Substitutions in a nanobody designed against Cytophaga MoaD

The target is the molybdopterin synthase subunit MoaD from Cytophaga: MKVHVFAALKDVMPAALELNATDIRTIRELKETLLLTYPDAVTLLNACRFSSEKEILPLEKEITDYENIFVIPPSSGG

The starting binder is a nanobody of 126 residues: QVQLVESGGGLVQAGDSLRLSCAASGRTDNILTVAWFRQAPGKEREFVAAISRNRGSTYYADSVRGRFTISKDNAKNTVNLRMNSLKSEDTAIYYCAALLTPSGSDTTVRLSPLYWGQGTQVTVSS

This is the structural model for those sequences.
Amino acid sequence: MKVHVFAALKDVMPAALELNATDIRTIRELKETLLLTYPDAVTLLNACRFSSEKEILPLEKEITDYENIFVIPPSSGG
Amino acid sequence: QVQLVESGGGLVQAGDSLRLSCAASGRTDNILTVAWFRQAPGKEREFVAAISRNRGSTYYADSVRGRFTISKDNAKNTVNLRMNSLKSEDTAIYYCAALLTPSGSDTTVRLSPLYWGQGTQVTVSS
């Protein structure tokens, strides 16, 4: 499974990351792992949403069935 | 593999201080970052503070900045969280977590899962 980040997140972390889905089960666990892996991004990551190709994913969502997860920072405008 | 054991939790009054310790054992030479998270009843687990081995850089959630201090003792393989000016909203189970040095491929960066302790309860009464 791959994790893709957008916009300002690319300035503080790699644009694409690989994930072993069996070791990280939920969006919350993914977020926690990213926070420790890229602690300079803490403020942005805490404000990000997580998405599949189809929908925004809540933190409790299990991720084992997704090939791609997208990390979307908040909109900068209005 | 790494094992983490938290200690130092307890019941205190608002305004008091506590110090939590996270003792690491096993293959600790690969630990890159140690962090504290906390989870209050009915709430999501949240980041509290982290310390990086490479530069000793520290990171804090806004809610604890200026009140909590994370530090490491390399001789004892422990990471400590000193918590001052405690508030009732700091009541939670506090967890230690460790990130080990990633083994990445040459084409993409790999995420490694975190290793977690069992948690220690901190209760702040008013």

The site consists of a target helix carrying E32, T33, L36 and T37, the loop after it at P39 and D40, and a neighbouring strand from L17 to L19. The nanobody surrounds target L36 with its own T33, A35, F37, F47, L99 and L114, while its framework residues E44 and R45 form salt bridges to target R28 and E32. In CDR3, V109 and L111 lie along the strand and make backbone hydrogen bonds with target E18.

Numbering is sequential along each chain and follows no antibody scheme. Every structure and every effect on binding here is computed by a predictive model, and none is measured. Each trial starts from the best design so far, called the baseline, and all substitutions are in the nanobody.

The first trial changes L to E at position 99 and R to P at position 110, both in CDR3. L99 rests against target L36 and T37, while R110 only grazes target E18. The pair is predicted to be very harmful and is dropped. The model finds no reliable placement for the variant. A carboxylate would plausibly be costly to bury against a leucine, and proline could strain the segment that pairs with the target strand.

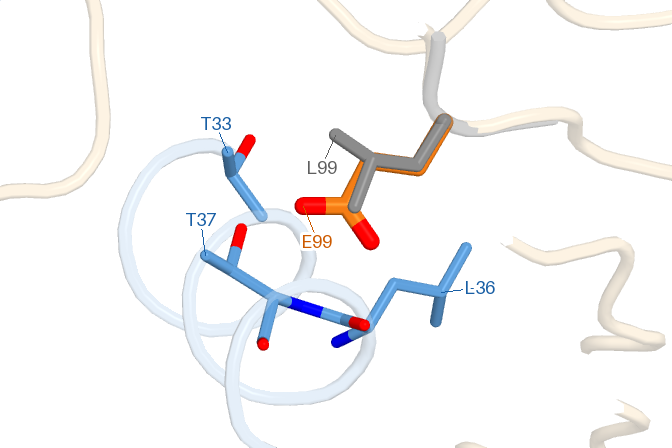
L to E at position 99, overlaid on the earlier pose, with the old side chain in gray, the new one in orange and target T33, L36 and T37 in blue. The close-ups each come from a single predicted structure, whose polar contacts are dashed; the discussion ignores those that don't recur across predictions.

Next come V to S at position 109 and P to Y at position 113. V109 contacts target P14 and L17, and P113 sits against target D23. Binding is predicted to be far worse, so the starting design stays. Again there is no dependable pose. Serine probably gives up nonpolar contact, and tyrosine replaces a backbone constraint with bulk, but either could be responsible.

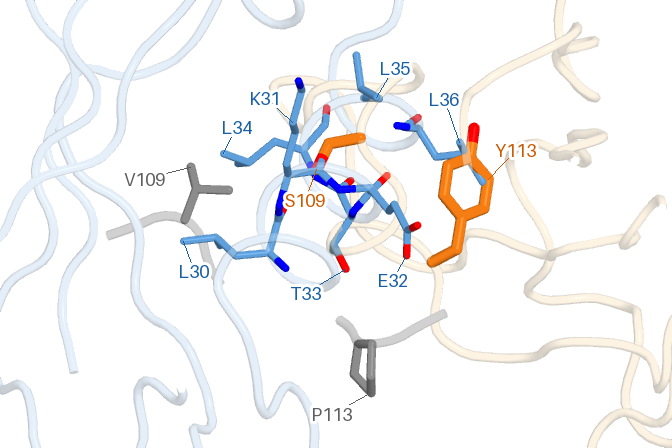
V to S at position 109 and P to Y at position 113, overlaid on the earlier pose, with target L30 through L36.

The third trial combines L to T at position 99 with G to R at position 104. The leucine touches target L36 and T37, whereas the glycine, also in CDR3, has no lasting contact. The result is a predicted gain, and both substitutions enter the baseline. T99 touches only target L36, and R104 finds no steady partner. Binder L32 and P102 now reach target T37, and binder T33 hydrogen bonds to the backbone of target L36. The smaller residue at 99 may let the loops settle onto the helix, although its effect is not isolated.

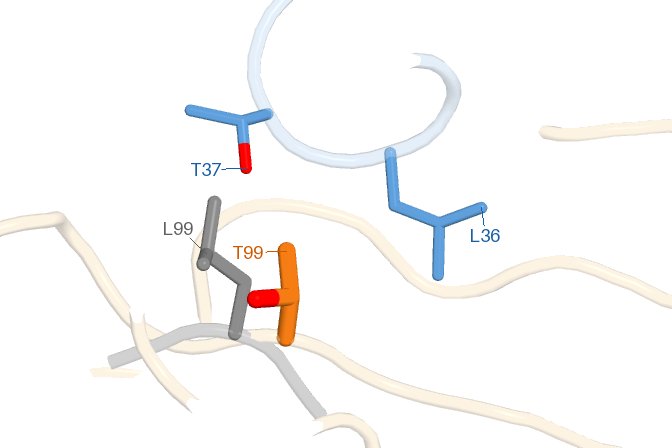
L to T at position 99, beside target L36 and T37.

A to Y at position 35, in CDR1, is then tried with S to K at position 112, in CDR3. A35 lies against target L36, and S112 skims target T33. Predicted binding is about the same, and neither is kept. Y35 retains the contact and hydrogen bonds to the L36 backbone, while K112 holds nothing steadily. The pose shifts, and binder T33 moves its hydrogen bond from target L36 to T37. The larger ring seems to exchange one set of contacts for a comparable one.

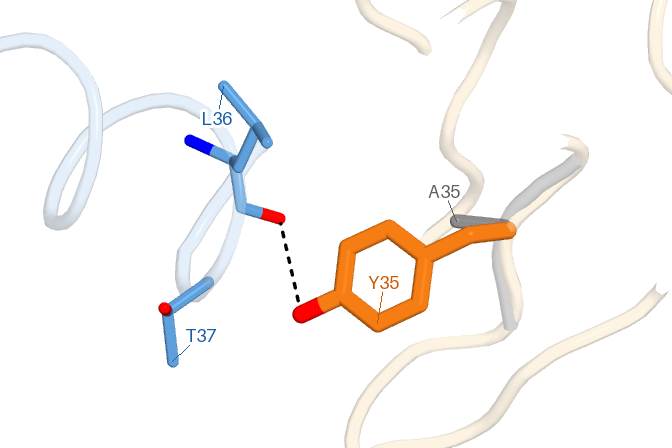
A to Y at position 35, with the old binder overlaid on the new pose, near target L36 and T37.

The fifth trial makes Y to K at position 59, in CDR2, and L to Q at position 114, in CDR3. Y59 covers target P39, D40 and V42 and hydrogen bonds to D40, while L114 lies across target E32, T33 and L36. By the model, this variant is much less likely to bind, and it is discarded. No trustworthy pose emerges. Both substitutions replace a packing surface with a flexible polar side chain, which any attraction between the lysine and target D40 apparently cannot offset.

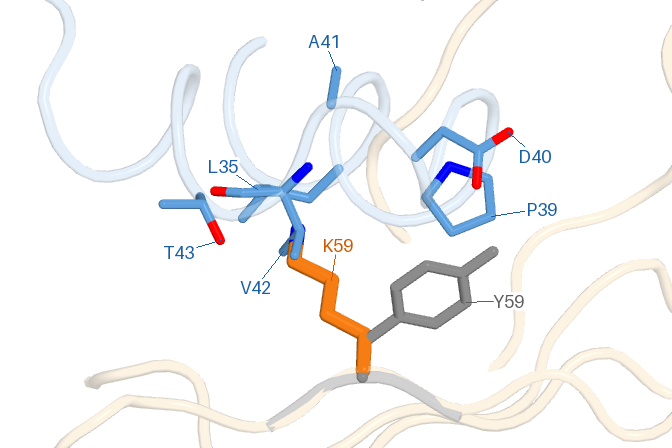
Y to K at position 59, overlaid on the earlier pose, with target L35 and P39 through T43.

L to A at position 111 is tested alone. In this baseline the leucine touches target L19, I24, T33 and T37. The truncation is predicted to be harmless but no help, so leucine stays. Alanine only brushes target E18, L19, T33 and T37. The contacts do not explain why so much packing can go at so little cost.

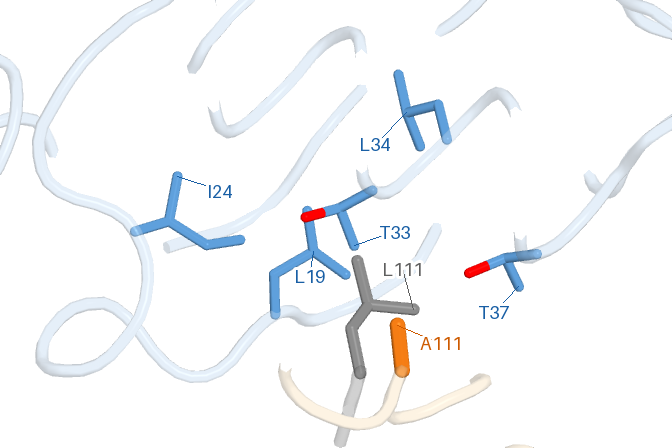
L to A at position 111, among target L19, I24, T33, L34 and T37.

The seventh trial pairs T to D at position 107 with R to P at position 110. Neither CDR3 residue has a steady target contact in the baseline. A predicted loss follows, and the pair is set aside. D107 lightly touches target A16 and P110 grazes target E18, while binder L111 actually regains a backbone hydrogen bond to E18. The cost may lie in loop strain, or in making the loop more negative near that glutamate. Proline at 110 has now appeared in two unfavourable pairs, though never alone.

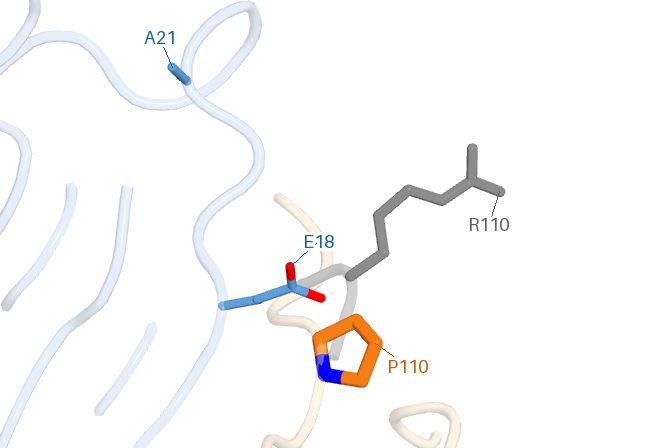
R to P at position 110, near target E18 and A21.

Then come V to M at position 34, in CDR1, and S to N at position 112. V34 has no regular contact with the target, and S112 just reaches target T33. The variant is predicted to bind better and becomes the baseline. M34 also lacks a target partner, and N112 merely skims target I24 and T33. Elsewhere, binder F47, V109 and R110 pick up target L35, P14 and E18, respectively. The benefit is probably indirect, through the way the loops sit.

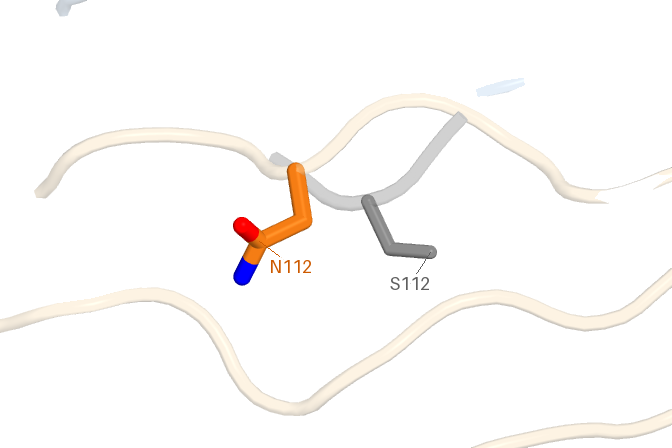
S to N at position 112, with no target residue near enough to draw.

The ninth trial changes N to S at position 30, in CDR1, and N to R at position 54, in CDR2. Neither asparagine touches the target consistently. The model predicts essentially no difference, and the baseline stands. The replacements make no steady contact either, as expected for positions outside the interface.

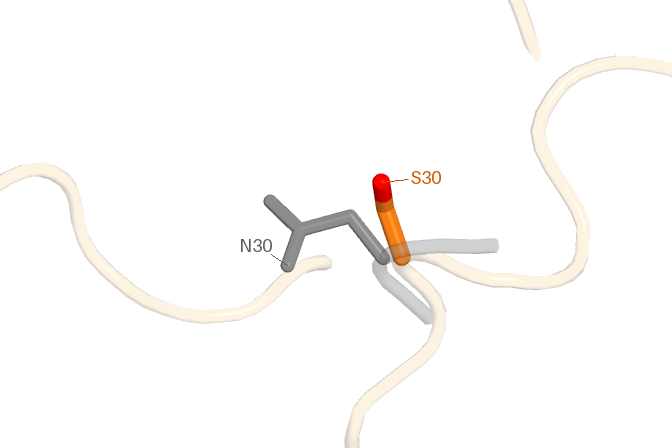
N to S at position 30, with no target residue within drawing range.

Within CDR3, S to T at position 105 is combined with L to P at position 114. S105 has no stable contact, while L114 spans target E32, T33 and L36. Together they are predicted to boost binding, and both are carried forward. T105 remains unengaged, and P114 touches target T33 and L36 only lightly. Binder F37 gains target L35 and binder A97 gains target L36, although other contacts lapse, including that of binder A35 with L36. Proline may stiffen the base of CDR3 in a useful shape, but the threonine could also contribute.

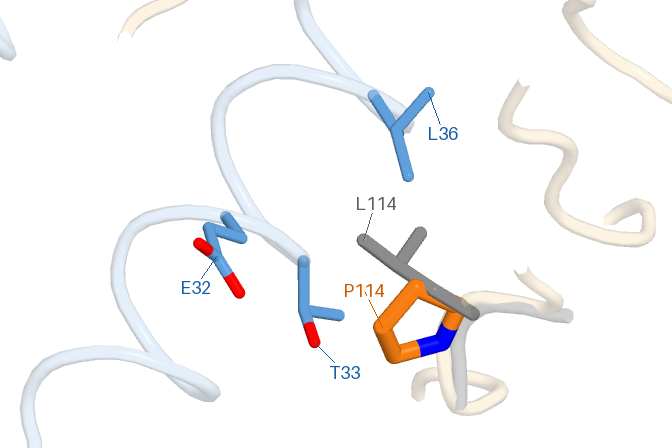
L to P at position 114, facing target E32, T33 and L36.

The eleventh trial introduces A to L at position 97 and T to M at position 108, both in CDR3. A97 meets target L36, and T108 leans on target E18. The predicted loss is large, and neither is retained. M108 keeps its contact with E18, but L97, despite its size, hardly touches L36, and binder F37 loses target L35. A likely reading is that leucine crowds the space around the helix, though the methionine cannot be cleared.

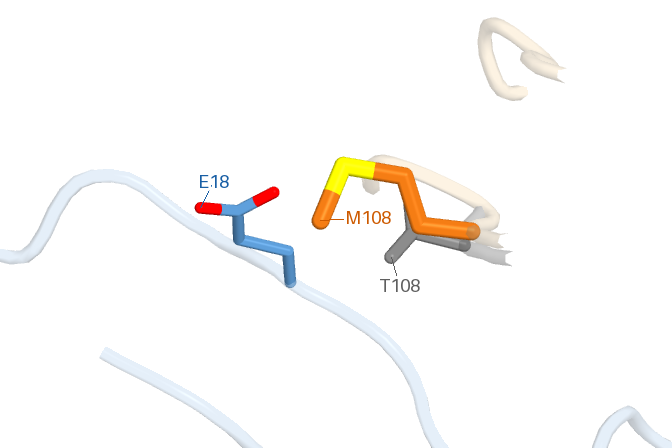
T to M at position 108, next to target E18.

L to R at position 111 follows on its own. Here the leucine contacts target L17, T33 and T37, and its backbone pairs with target E18. This is predicted to diminish binding sharply, and it is rejected. The nanobody adopts a different pose, with R111 against target D23, I24 and E29 and in a salt bridge with target E32. The largely nonpolar groove between strand and helix presumably cannot house a charge, and the new salt bridge does not make up for leaving it.

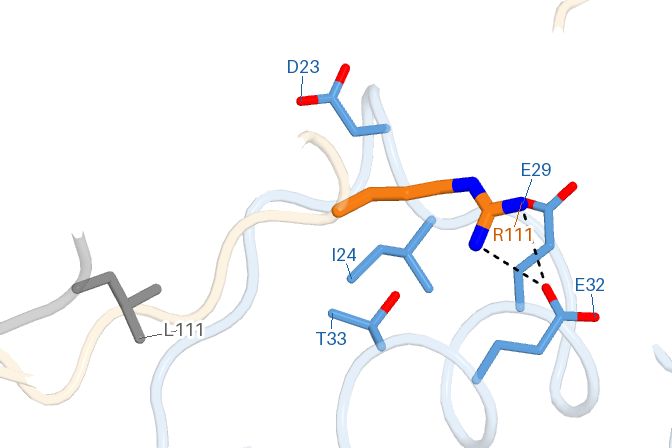
L to R at position 111, with the old binder overlaid on the new pose, near target D23, I24, E29, E32 and T33.

The thirteenth trial makes V to I at position 109 and N to R at position 112. V109 touches target P14 and L17 and pairs with the E18 backbone, while N112 grazes target I24 and T33. The pair is predicted to be neutral and is not adopted. Both new residues reproduce the old contacts, and binder L111 and P114 add some packing without evident benefit. Isoleucine probably passes because it preserves the branched, nonpolar character of valine.

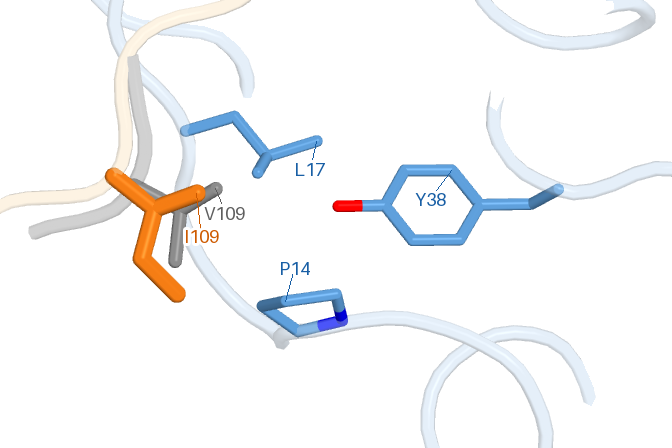
V to I at position 109, with target P14, L17 and Y38.

Next is L to M at position 111, where leucine still sits against target L17, T33 and T37. The substitution is predicted to be helpful and joins the baseline. Methionine keeps those contacts and the backbone bond to target E18, and it also reaches target L19 and L34. Binder P114 now settles against target T33 and L36 as well. As the only change, methionine earns the credit. Since alanine roughly matched leucine earlier, the likely advantage is shape, with a flexible, unbranched chain fitting the groove more comfortably than leucine does.

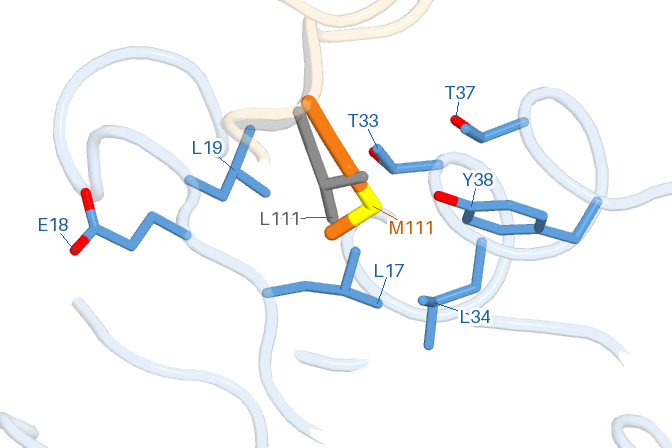
L to M at position 111, among target L17, E18, L19, T33, L34, T37 and Y38.

The fifteenth trial is T to V at position 99, where threonine contacts target L36. Predicted binding hardly moves, so threonine remains. Valine has nearly the same shape and makes the same contact, which suggests that compact size matters more here than the hydroxyl.

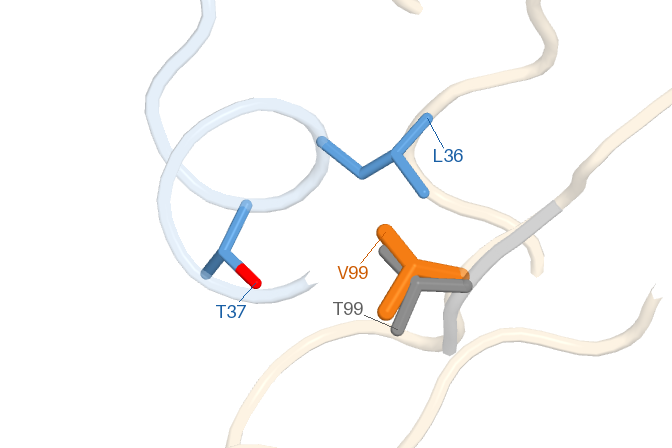
T to V at position 99, beside target L36 and T37.

N to F at position 112 is then paired with P to I at position 114. N112 brushes target L19 and T33, and P114 rests on target E32, T33 and L36. The model makes this variant far less likely to bind, and it is dropped. F112 scarcely meets target T33, and I114 touches the same residues as proline, while target L36 trades binder A97 for A35. Such small changes do not explain the size of the loss. Removing the proline's constraint or leaving an aromatic ring poorly packed could each play a part.

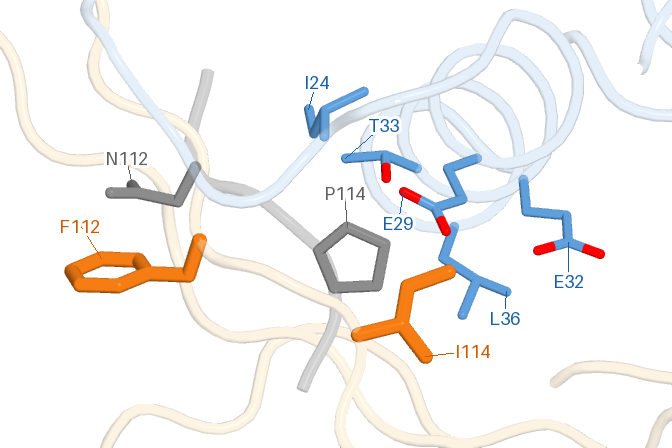
P to I at position 114 and N to F at position 112, with target I24, E29, E32, T33 and L36.

The seventeenth trial combines Y to W at position 59 with V to I at position 109. Y59 lies on target P39 and D40 and hydrogen bonds to D40, while V109 contacts target P14 and L17. The combination is predicted to be strongly harmful, leaving the baseline unchanged. W59 loses D40 and touches target L35, L36 and P39. I109 exchanges target P14 for L19 and adds a backbone bond to target N20. Because isoleucine was tolerated earlier, suspicion falls on tryptophan, which is bulkier than tyrosine and lacks its hydroxyl, although that earlier test had a different background.

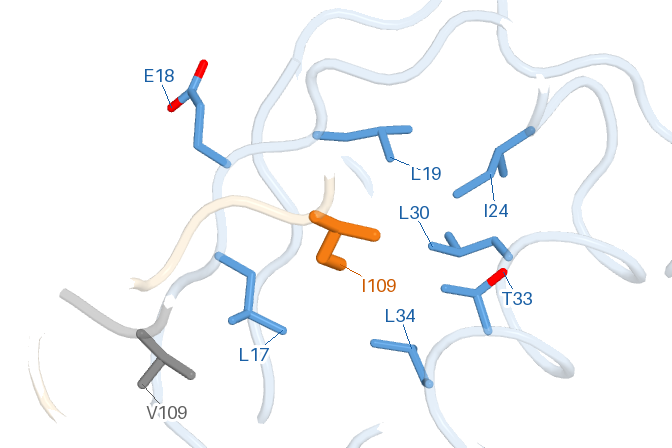
V to I at position 109, with the old binder overlaid on the new pose, near target L17, E18, L19, I24, L30, T33 and L34.

A to T at position 98 alters a CDR3 residue that only just reaches target L36. It is predicted to be harmless, with no gain, and is not kept. Threonine makes the same marginal contact, while binder P114 loosens from target T33 and L36. The position seems to tolerate a little extra bulk without using it.

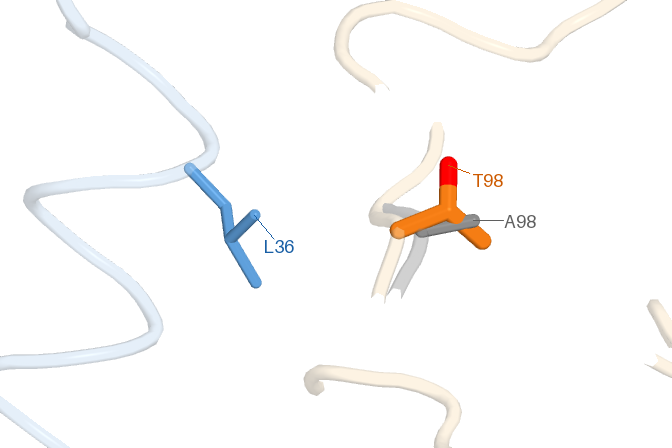
A to T at position 98, near target L36.

The best design overall has this sequence: QVQLVESGGGLVQAGDSLRLSCAASGRTDNILTMAWFRQAPGKEREFVAAISRNRGSTYYADSVRGRFTISKDNAKNTVNLRMNSLKSEDTAIYYCAATLTPSRTDTTVRMNPPYWGQGTQVTVSS

It differs from the start by M34, T99, R104, T105, M111, N112 and P114. It is predicted to bind far better than the starting nanobody, and the model is confident of its interface.

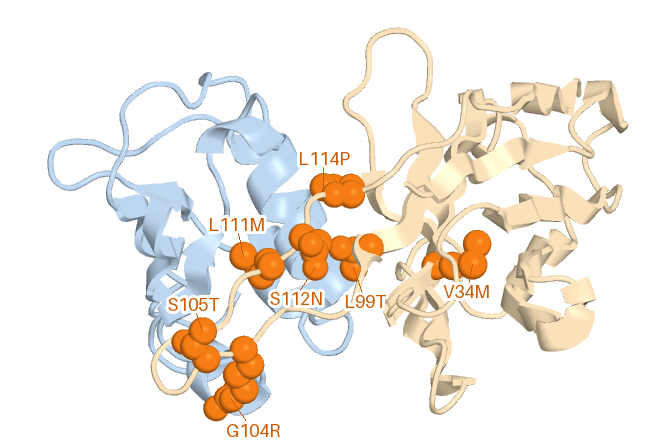
The whole final complex, with the target in pale blue, the binder in pale orange and the side chains that differ from the start as orange spheres.

The predictions favor a binder that encloses target L36 with uncharged side chains, here binder T33, F37, A97, T99 and P114. Compact residues suit this patch: alanine at 97, threonine or valine at 99, and proline at 114. Around it, the favored design keeps binder Y59 hydrogen bonded to target D40, F47 against target V42, and salt bridges from binder E44, R45 and R110 to target R28, E32 and E18, respectively.

Along the target strand, the predictions favor backbone pairing with E18, a nonpolar residue such as valine at binder position 109, and methionine at 111 to fill the groove beside the helix. Arginine at 111 is the clearest thing to avoid. With less certainty, because they were tested only in pairs, the predictions also disfavor leucine at 97, glutamate at 99, serine at 109, proline at 110, glutamine or isoleucine at 114, and lysine or tryptophan in place of Y59.